A tyrosine flanked by acidic side chains marks this site on glucan endo-1,3-beta-D-glucosidase, an enzyme from flowering plants. The binder that faces it is a minibinder of 81 residues. Structures and binding outcomes alike are a computer model's predictions, not measurements.

Target sequence: MKNLNLALKAAELNYIQVTTAVSTAILGVSYPPSQGKFSDDVSSIMKSITAFLAAHESPLLVNVYPYFSYINNQKDIPLAYALFNSKQVVVKDGQLGYKNIFDAITDAVYSALEIAGGASVEIVVSESGWPSKGNGNIATIQNAQIYNNNLIIHVSGKTGTPKRPGKNIETYVFAIFNENLKPLGTEQNFGLYNPDMTEVYHVEFPN

Starting binder: GKKKYTPSPTQSLKVEPGKIIVKTTFVNEDDPDEEFQLEFEYDPDKKELELNGYPVVSINNPDEDIDLDDVDIDLDDFGFL

This is the structural model for those sequences.
């Protein structure tokens, strides 16, 4: 308690920021990514938010979950596309090609920002992850490990997205711990670790 | 004046080479829609979280509240919302 108060004071309140991350549910159109736009229901407020972020050179925080895209359209979406495991372009979008859903969603949000007048606004992926349990053969340790390791490699590198090549993607892996107080099912099982600090599976962060 | 915030048990890891950075959300005890986030650097040798170089108590301990009463904070100056 004392050390936290001292650290906050030493930071001169620069680290305290009241922010709200948005989910991809704010998109009315997300496919193809170049046609991404905010839904009519939130268009007016998102235009105001976009102007504020642009004026303050602040990023839009977005929660990006290819897991949910996959489970909501398993018929049309290959699992490899959701897990960063496709070696080939799955979605063509004019001259752009997408090998993973993470980039497709991220670029759909960039397209929505451009339409809203915020072409300069950057994106931070404030949450992304894959559950290790709670949904048959989709939420498994193997898939969660594959997803999170591939995510880490992808956003740590210099690849960027098709709309923003070479641009770093600040990304946060959700979550550190499994949470037994959440509703039963996948929500309890996003953790890299159990509450007792044992690994659920290993992920490799870059040095 | 001062507001009291409780850390959420949900925590995320920032993907950043050479560092282990933990993001924790703090929620206003009286207004669950008001929250803010802090980033802590984890020292794996000490097994401690640090904020701006200061060691802090583990925020995963459910018996400890994070008390901001000794810090003069006006959140209206810092944020979206």
């Amino acid at each position: 308690m004392k050390n936290l108060n001292l650290a906050l004071k030493a930071a001169e309140l620069n680290y305290i920021q009241v922010t709200t991350a948005v989910s991809t549910a704010i998109l009315g159109v997300s496919y193809p990514p170049s046609q991404g736009k905010f839904s009519d229901d939130v268009s007016s407020i998102m235009k105001s938010i976009t102007a504020f972020l642009a004026a303050h050179e602040s990023p839009l925080l977005v929660n990006v979950y290819p897991y949910f895209s996959y489970i909501n359209n398993q018929k049309d979406i290959p699992l490899a596309y959701a897990l960063f495991n496709s070696k080939q372009v799955v979605v063509k979008d004019g001259q752009l090609g997408y090998k993973n859903i993470f980039d497709a969603i991220t670029d759909a949000v960039y397209s929505a920002l451009e339409i809203a007048g915020g072409a300069s606004v950057e994106i931070v992926v404030s949450e992304s992850g894959w559950p290790s349990k709670g949904n048959g053969n989709i939420a498994t340790i193997q898939n969660a490990q594959i997803y999170n390791n591939n995510l880490i490699i992808h956003v740590s590198g210099k690849t960027g997205t098709p709309k923003r090549p070479g641009k770093n993607i600040e990304t946060y892996v959700f979550a550190i711990f499994n949470e037994n107080l959440k509703p039963l099912g996948t929500e309890q099982n996003f953790g890299l670790y159990n509450p007792d600090m044992t690994e659920v599976y290993h992920v490799e962060f870059p040095n | 004046g001062k507001k009291k915030y409780t850390p959420s048990p949900t925590q995320s890891l920032k993907v950043e080479p050479g560092k282990i950075i933990v993001k924790t959300t703090f929620v206003n005890e009286d207004d669950p829609d008001e929250e803010f986030q802090l980033e802590f650097e984890y020292d794996p040798d000490k097994k401690e979280l640090e904020l701006n170089g200061y060691p802090v108590v583990s925020i995963n301990n459910p018996d400890e509240d994070i008390d901001l009463d000794d810090v003069d904070i006006d959140l209206d100056d810092f944020g979206f919302l």

That tyrosine is the target's Tyr172, and the binder meets it with Lys14, Lys23 and Glu39. The binder's first strand and its adjoining loops, from Gln11 to Val15, pair backbone to backbone with the target between Thr171 and Ile176. Other binder strands lie against the target's N-terminal region, around Leu4, Leu8 and Ile16. Each variant is made from, and compared with, the parent sequence, meaning the best design up to that point.

K14H, in the binder's first strand, scores below the parent sequence and is set aside. Lys14 lies along the target's Glu170 and Tyr172 and forms a salt bridge with the glutamate, whereas the histidine variant cannot be placed reliably on the target. Histidine is shorter and mostly uncharged, so it probably lacks both the reach and the charge for that pairing.

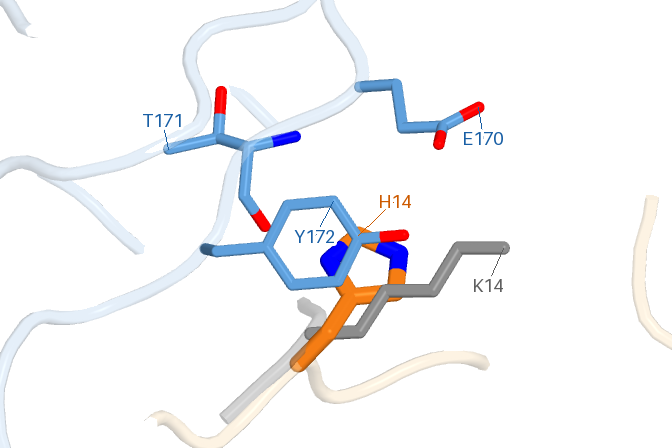
K14H overlaid on the parent's pose, with the old side chain in gray, the new one in orange and the target's Glu170, Thr171 and Tyr172 in blue. Each close-up shows one of several predicted models, with close polar atoms joined by dashes; the text follows the consensus of the predictions, so the two can differ.

I21V, in the second strand, brings a predicted gain and is carried forward. Neither side chain keeps steady contact with the target, so local contacts do not explain why removing a methyl group helps. The binder does shift, however: its Val57 pairs with the backbone of target Thr19, its Ile59 backbone bonds to Thr20, and its Val15 settles against Thr171, while its Val71 leaves Leu8. The benefit may come from this new seating.

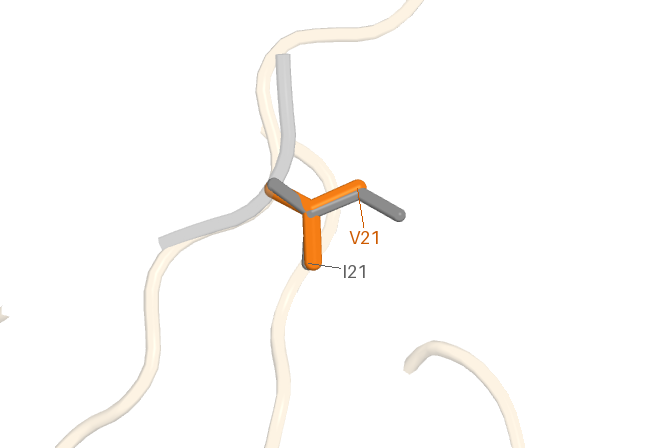
I21V, with no target residue near enough to be drawn.

With F80I, in the binder's C-terminal loop, predicted affinity is about unchanged, and the phenylalanine stays. Its ring rests against the target's Ile176 and Phe177, while isoleucine finds no lasting partner. That hydrophobic contact apparently contributes little, a reminder that touching the target does not make a residue essential.

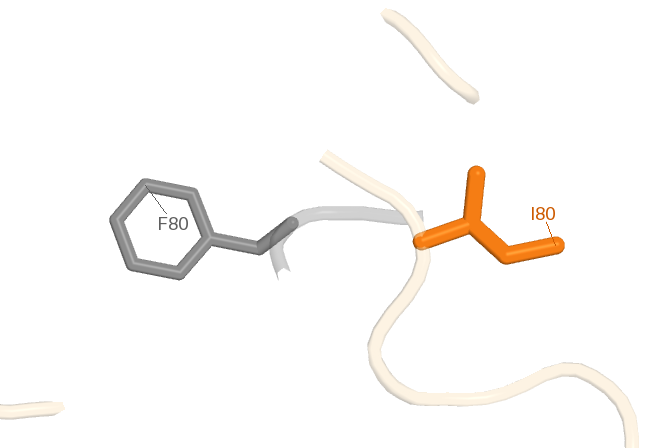
F80I, with the parent binder overlaid on the new pose and no target residue in drawing range.

L13A, in the first strand, causes a large predicted loss and is dropped. Leu13 hydrogen-bonds through its backbone to target Val173 and presses its side chain against Ile176 and Phe205. With alanine, the model finds no dependable binding arrangement. Alanine could make the same backbone bond, so the likely cause is the missing hydrophobic bulk.

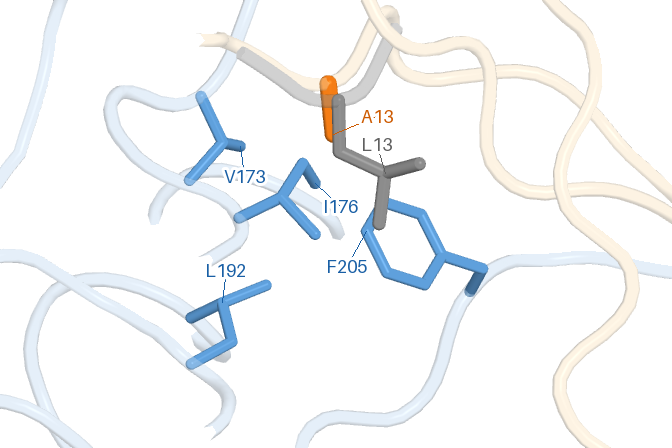
L13A among the target's Val173, Ile176, Leu192 and Phe205.

Q11N, in the loop leading into that strand, scores far below the parent sequence and is not kept. Gln11 lies against target Ile176 and pairs with its backbone, but the variant's placement is uncertain. Asparagine retains the amide on a chain one methylene shorter, which suggests that reach or backbone preference matters here and that an amide alone is insufficient.

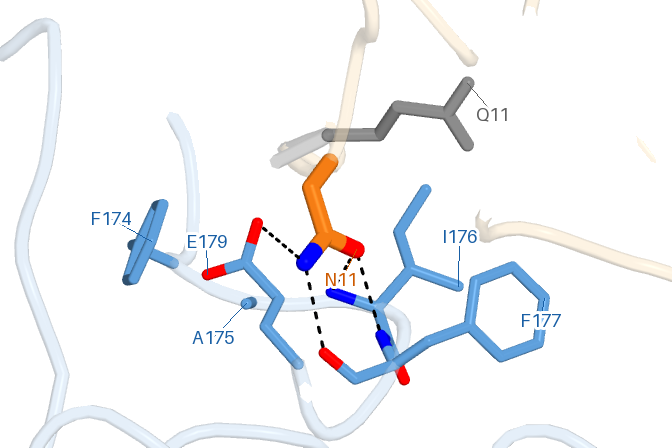
Q11N beside the target's Phe174, Ile176, Phe177 and Glu179.

For G18H, in the loop after the first strand, predicted affinity is much lower, so glycine remains. Gly18 makes a backbone hydrogen bond with Pro206, near the target's C-terminus; with histidine, no trustworthy complex emerges. Glycine can adopt backbone angles that strain other residues, and histidine may distort the turn or crowd it.

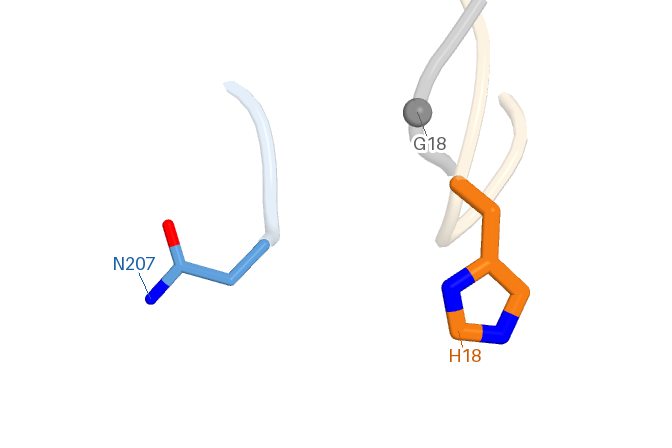
G18H next to the target's Asn207.

Q11I gives a large predicted loss, leaving the parent sequence as it is. In place of glutamine's backbone bond and packing with target Ile176, there is again no well-defined binding mode. A hydrophobic residue might seem suited to that neighbor, but isoleucine, like asparagine, branches closer to the backbone than glutamine does. Both results fit a preference for a longer, more flexible side chain.

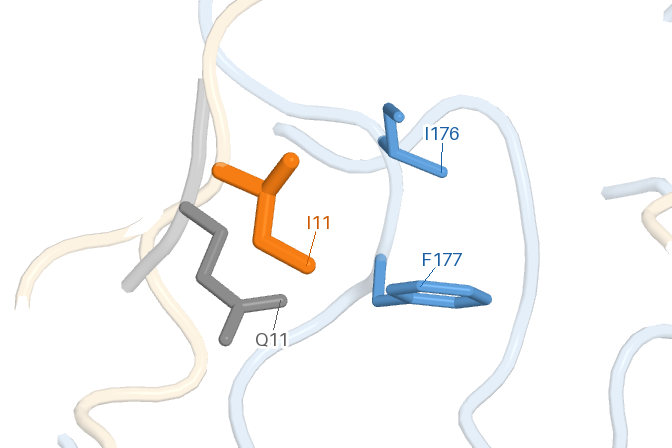
Q11I with the target's Ile176 and Phe177.

P55I, in the fifth strand, scores above the parent sequence and is adopted. Proline only grazes the target's Ile16 and Gln17. Isoleucine nestles among Leu4, Leu8 and Ile16 and pairs with the backbone of Gln17 and Thr19; as the pose shifts, binder Gly53 also bonds to Gln17, although binder Phe40 leaves Leu4. Proline has no backbone NH to donate, so the mutation probably improves strand pairing as well as filling a hydrophobic patch.

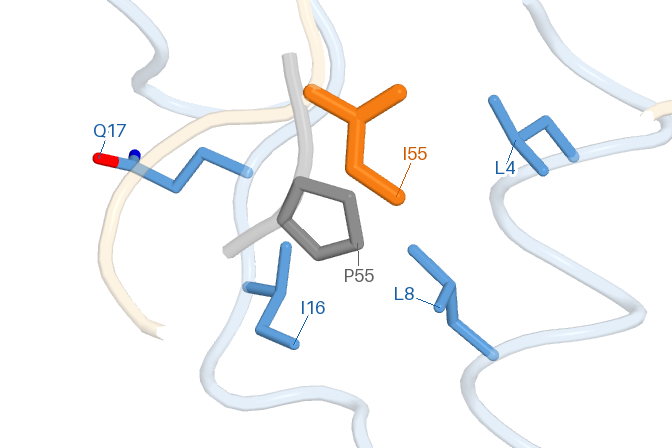
P55I, with the parent binder overlaid on the new pose, near the target's Leu4, Leu8, Ile16 and Gln17.

T10H, in the loop before the first strand, scores about level with the parent sequence and is not taken up. Both residues lean on target Phe174, but threonine hydrogen-bonds to Glu179 and histidine to Glu127. Trading one acidic partner for another appears to be an even exchange.

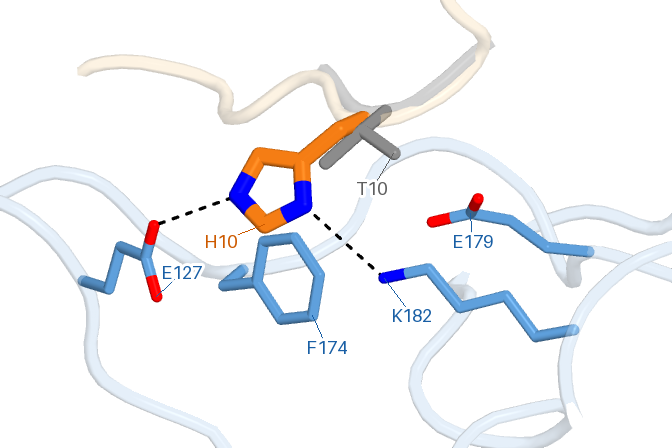
T10H amid the target's Glu127, Phe174, Glu179 and Lys182.

L51G, in the fourth strand, lowers predicted affinity, and leucine is retained. Leu51 sits against target Ile16, whereas glycine merely brushes Asn14. The binder moves, gaining backbone bonds elsewhere but losing contacts between its Lys23 and target Ser126 and between its Tyr54 and target Glu170. Glycine likely costs hydrophobic packing and may also loosen the strand.

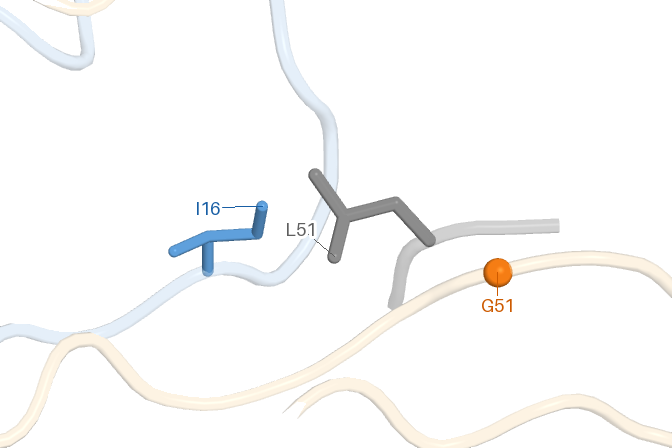
L51G by the target's Ile16.

E39L, in the third strand, results in a predicted loss and is discarded. Glu39 sits near the like charge of target Glu170, but it also hydrogen-bonds to Tyr172. Leucine removes the repulsion and the bond together, and hardly reaches the ring. Binder Thr10 also loses its bond to Glu179. The polar contact seems to be worth more than relief from the neighboring charge.

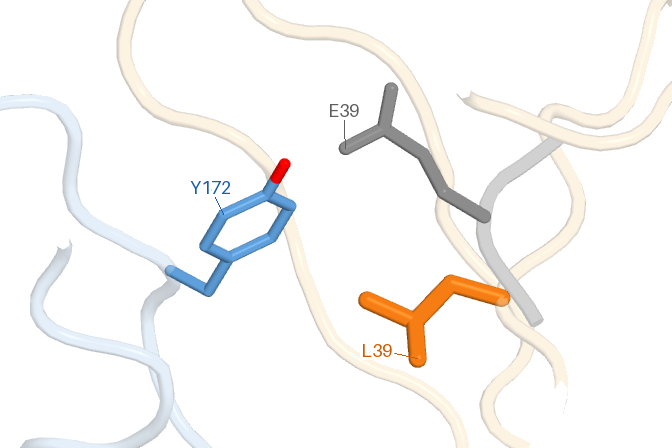
E39L facing the target's Tyr172.

With S12R, in the first strand, predicted affinity is higher, and this variant becomes the parent sequence. Serine contacts target Phe174, while arginine stretches along Tyr172 and Glu127 and forms a salt bridge with the latter. Its long, positively charged side chain plausibly suits a spot where an aromatic ring adjoins an acid. Binder Glu39 also closes against Tyr172, and binder Lys23 against Leu61.

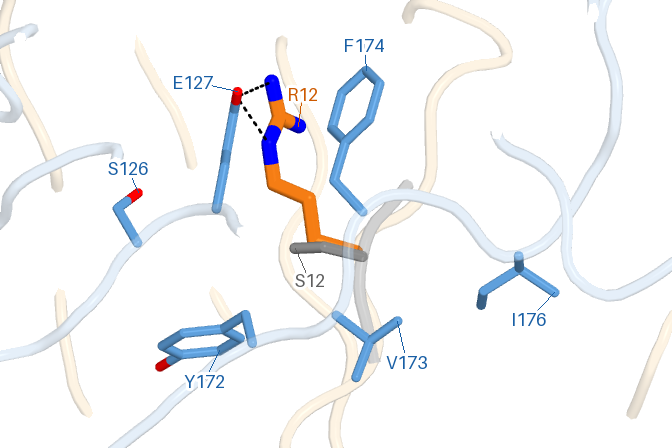
S12R with target residues including Ser126, Glu127, Tyr172 and Phe174.

V56A+L68D, changing the fifth strand and a later loop, scores below the parent sequence, and neither mutation is kept. Val56 covers the target's Thr19, Thr20, Ala21 and Leu61, of which alanine reaches only the threonines. Leu68 has a glancing contact with target Leu8, and aspartate has no stable one. Reduced packing at position 56 is a reasonable explanation, but its effect cannot be separated from that of the new charge at 68.

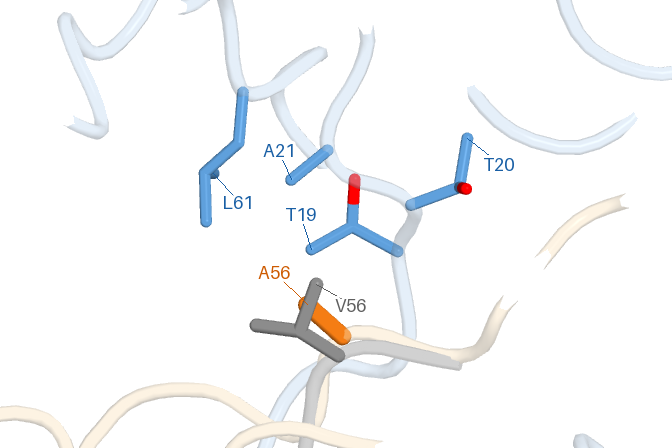
V56A against the target's Thr19, Thr20, Ala21 and Leu61.

D31N+E64L, both in binder loops, yields a predicted gain, and the pair is carried forward. Neither position holds a steady contact with the target before or after. Elsewhere, binder Pro62 now meets target Met1, binder Ile66 meets Leu4, and the backbone of binder Ile59 bonds to Thr20. Removing the negative charges may let the loop around position 64 settle closer, but neither mutation can be credited alone.

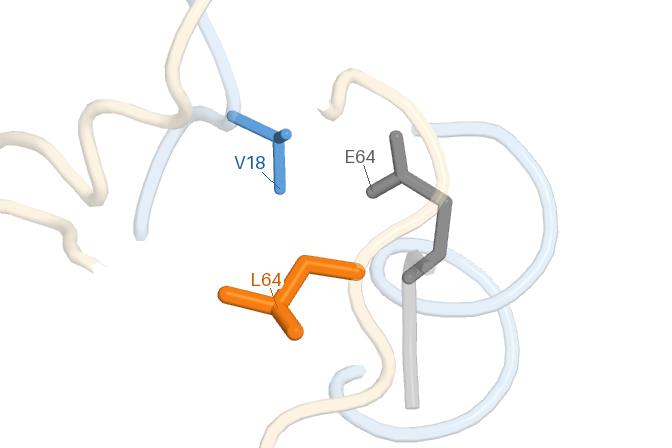
E64L in the vicinity of the target's Val18.

L13S+I59L, in the first strand and the loop after the fifth, scores far below the parent sequence and is rejected. Ser13 keeps the backbone bond to target Val173 and still touches Ile176 and Phe205, though with a small polar side chain. Ile59 bonds to target Thr20 and reaches the helix residues Ile45 and Ile49, whereas leucine only rests on Thr20. Binder Gln11 also loses its backbone pairing with Ile176. The L13A result makes the serine a likely contributor, but the change at 59 may add to the loss.

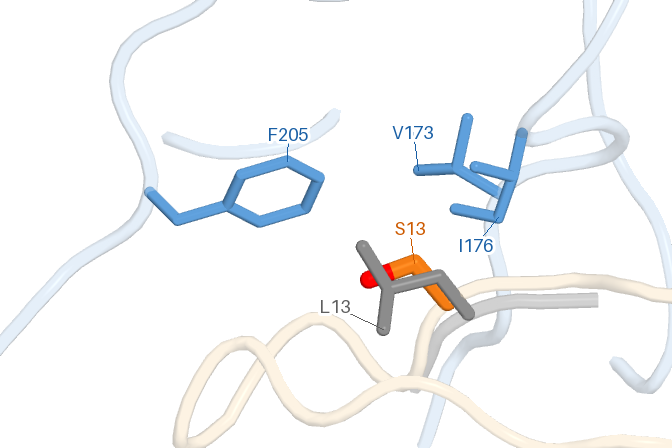
L13S with the target's Val173, Ile176 and Phe205.

The best design overall is I21V+P55I+S12R+D31N+E64L. Its predicted affinity is far higher than that of the starting binder, and its interface is modelled with confidence.

Final binder: GKKKYTPSPTQRLKVEPGKIVVKTTFVNEDNPDEEFQLEFEYDPDKKELELNGYIVVSINNPDLDIDLDDVDIDLDDFGFL

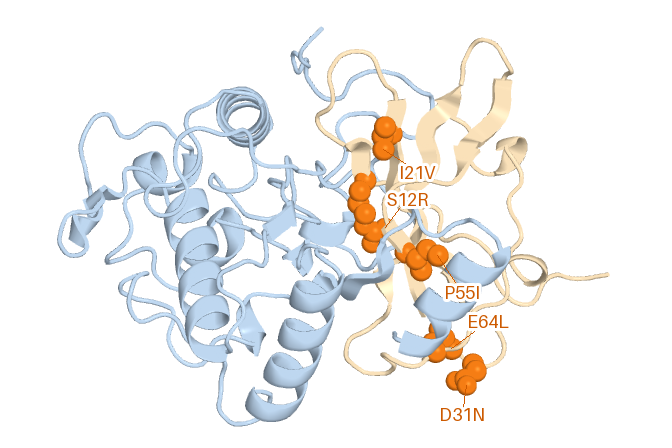
The whole final complex, with the target in pale blue, the binder in pale orange and the side chains that differ from the start as orange spheres.

The predictions favor a binder that pairs its backbone with two stretches of this target, Thr171 to Ile176 and Gln17 to Thr19. Along the first, they favor glutamine at binder position 11, a bulky hydrophobic leucine at 13 for Ile176 and Phe205, and long positive side chains at 12 and 14 for Glu127 and Glu170. Glycine suits the turn at 18, and glutamate at 39 gives target Tyr172 a hydrogen-bond partner.

Along the second stretch, they favor a strand-forming hydrophobic residue such as isoleucine at 55, facing the target's Leu4, Leu8 and Ile16, with leucine at 51 in support. The binder's Val56 and Ile59 look worth keeping, though the evidence comes from paired mutations, and its Val21 and the Asn31 and Leu64 pair appear to help indirectly. The predictions argue against proline in the pairing strand, against shrinking the hydrophobic side chains at 13 and 51, and against giving up the salt bridges and hydrogen bonds around the target's Tyr172.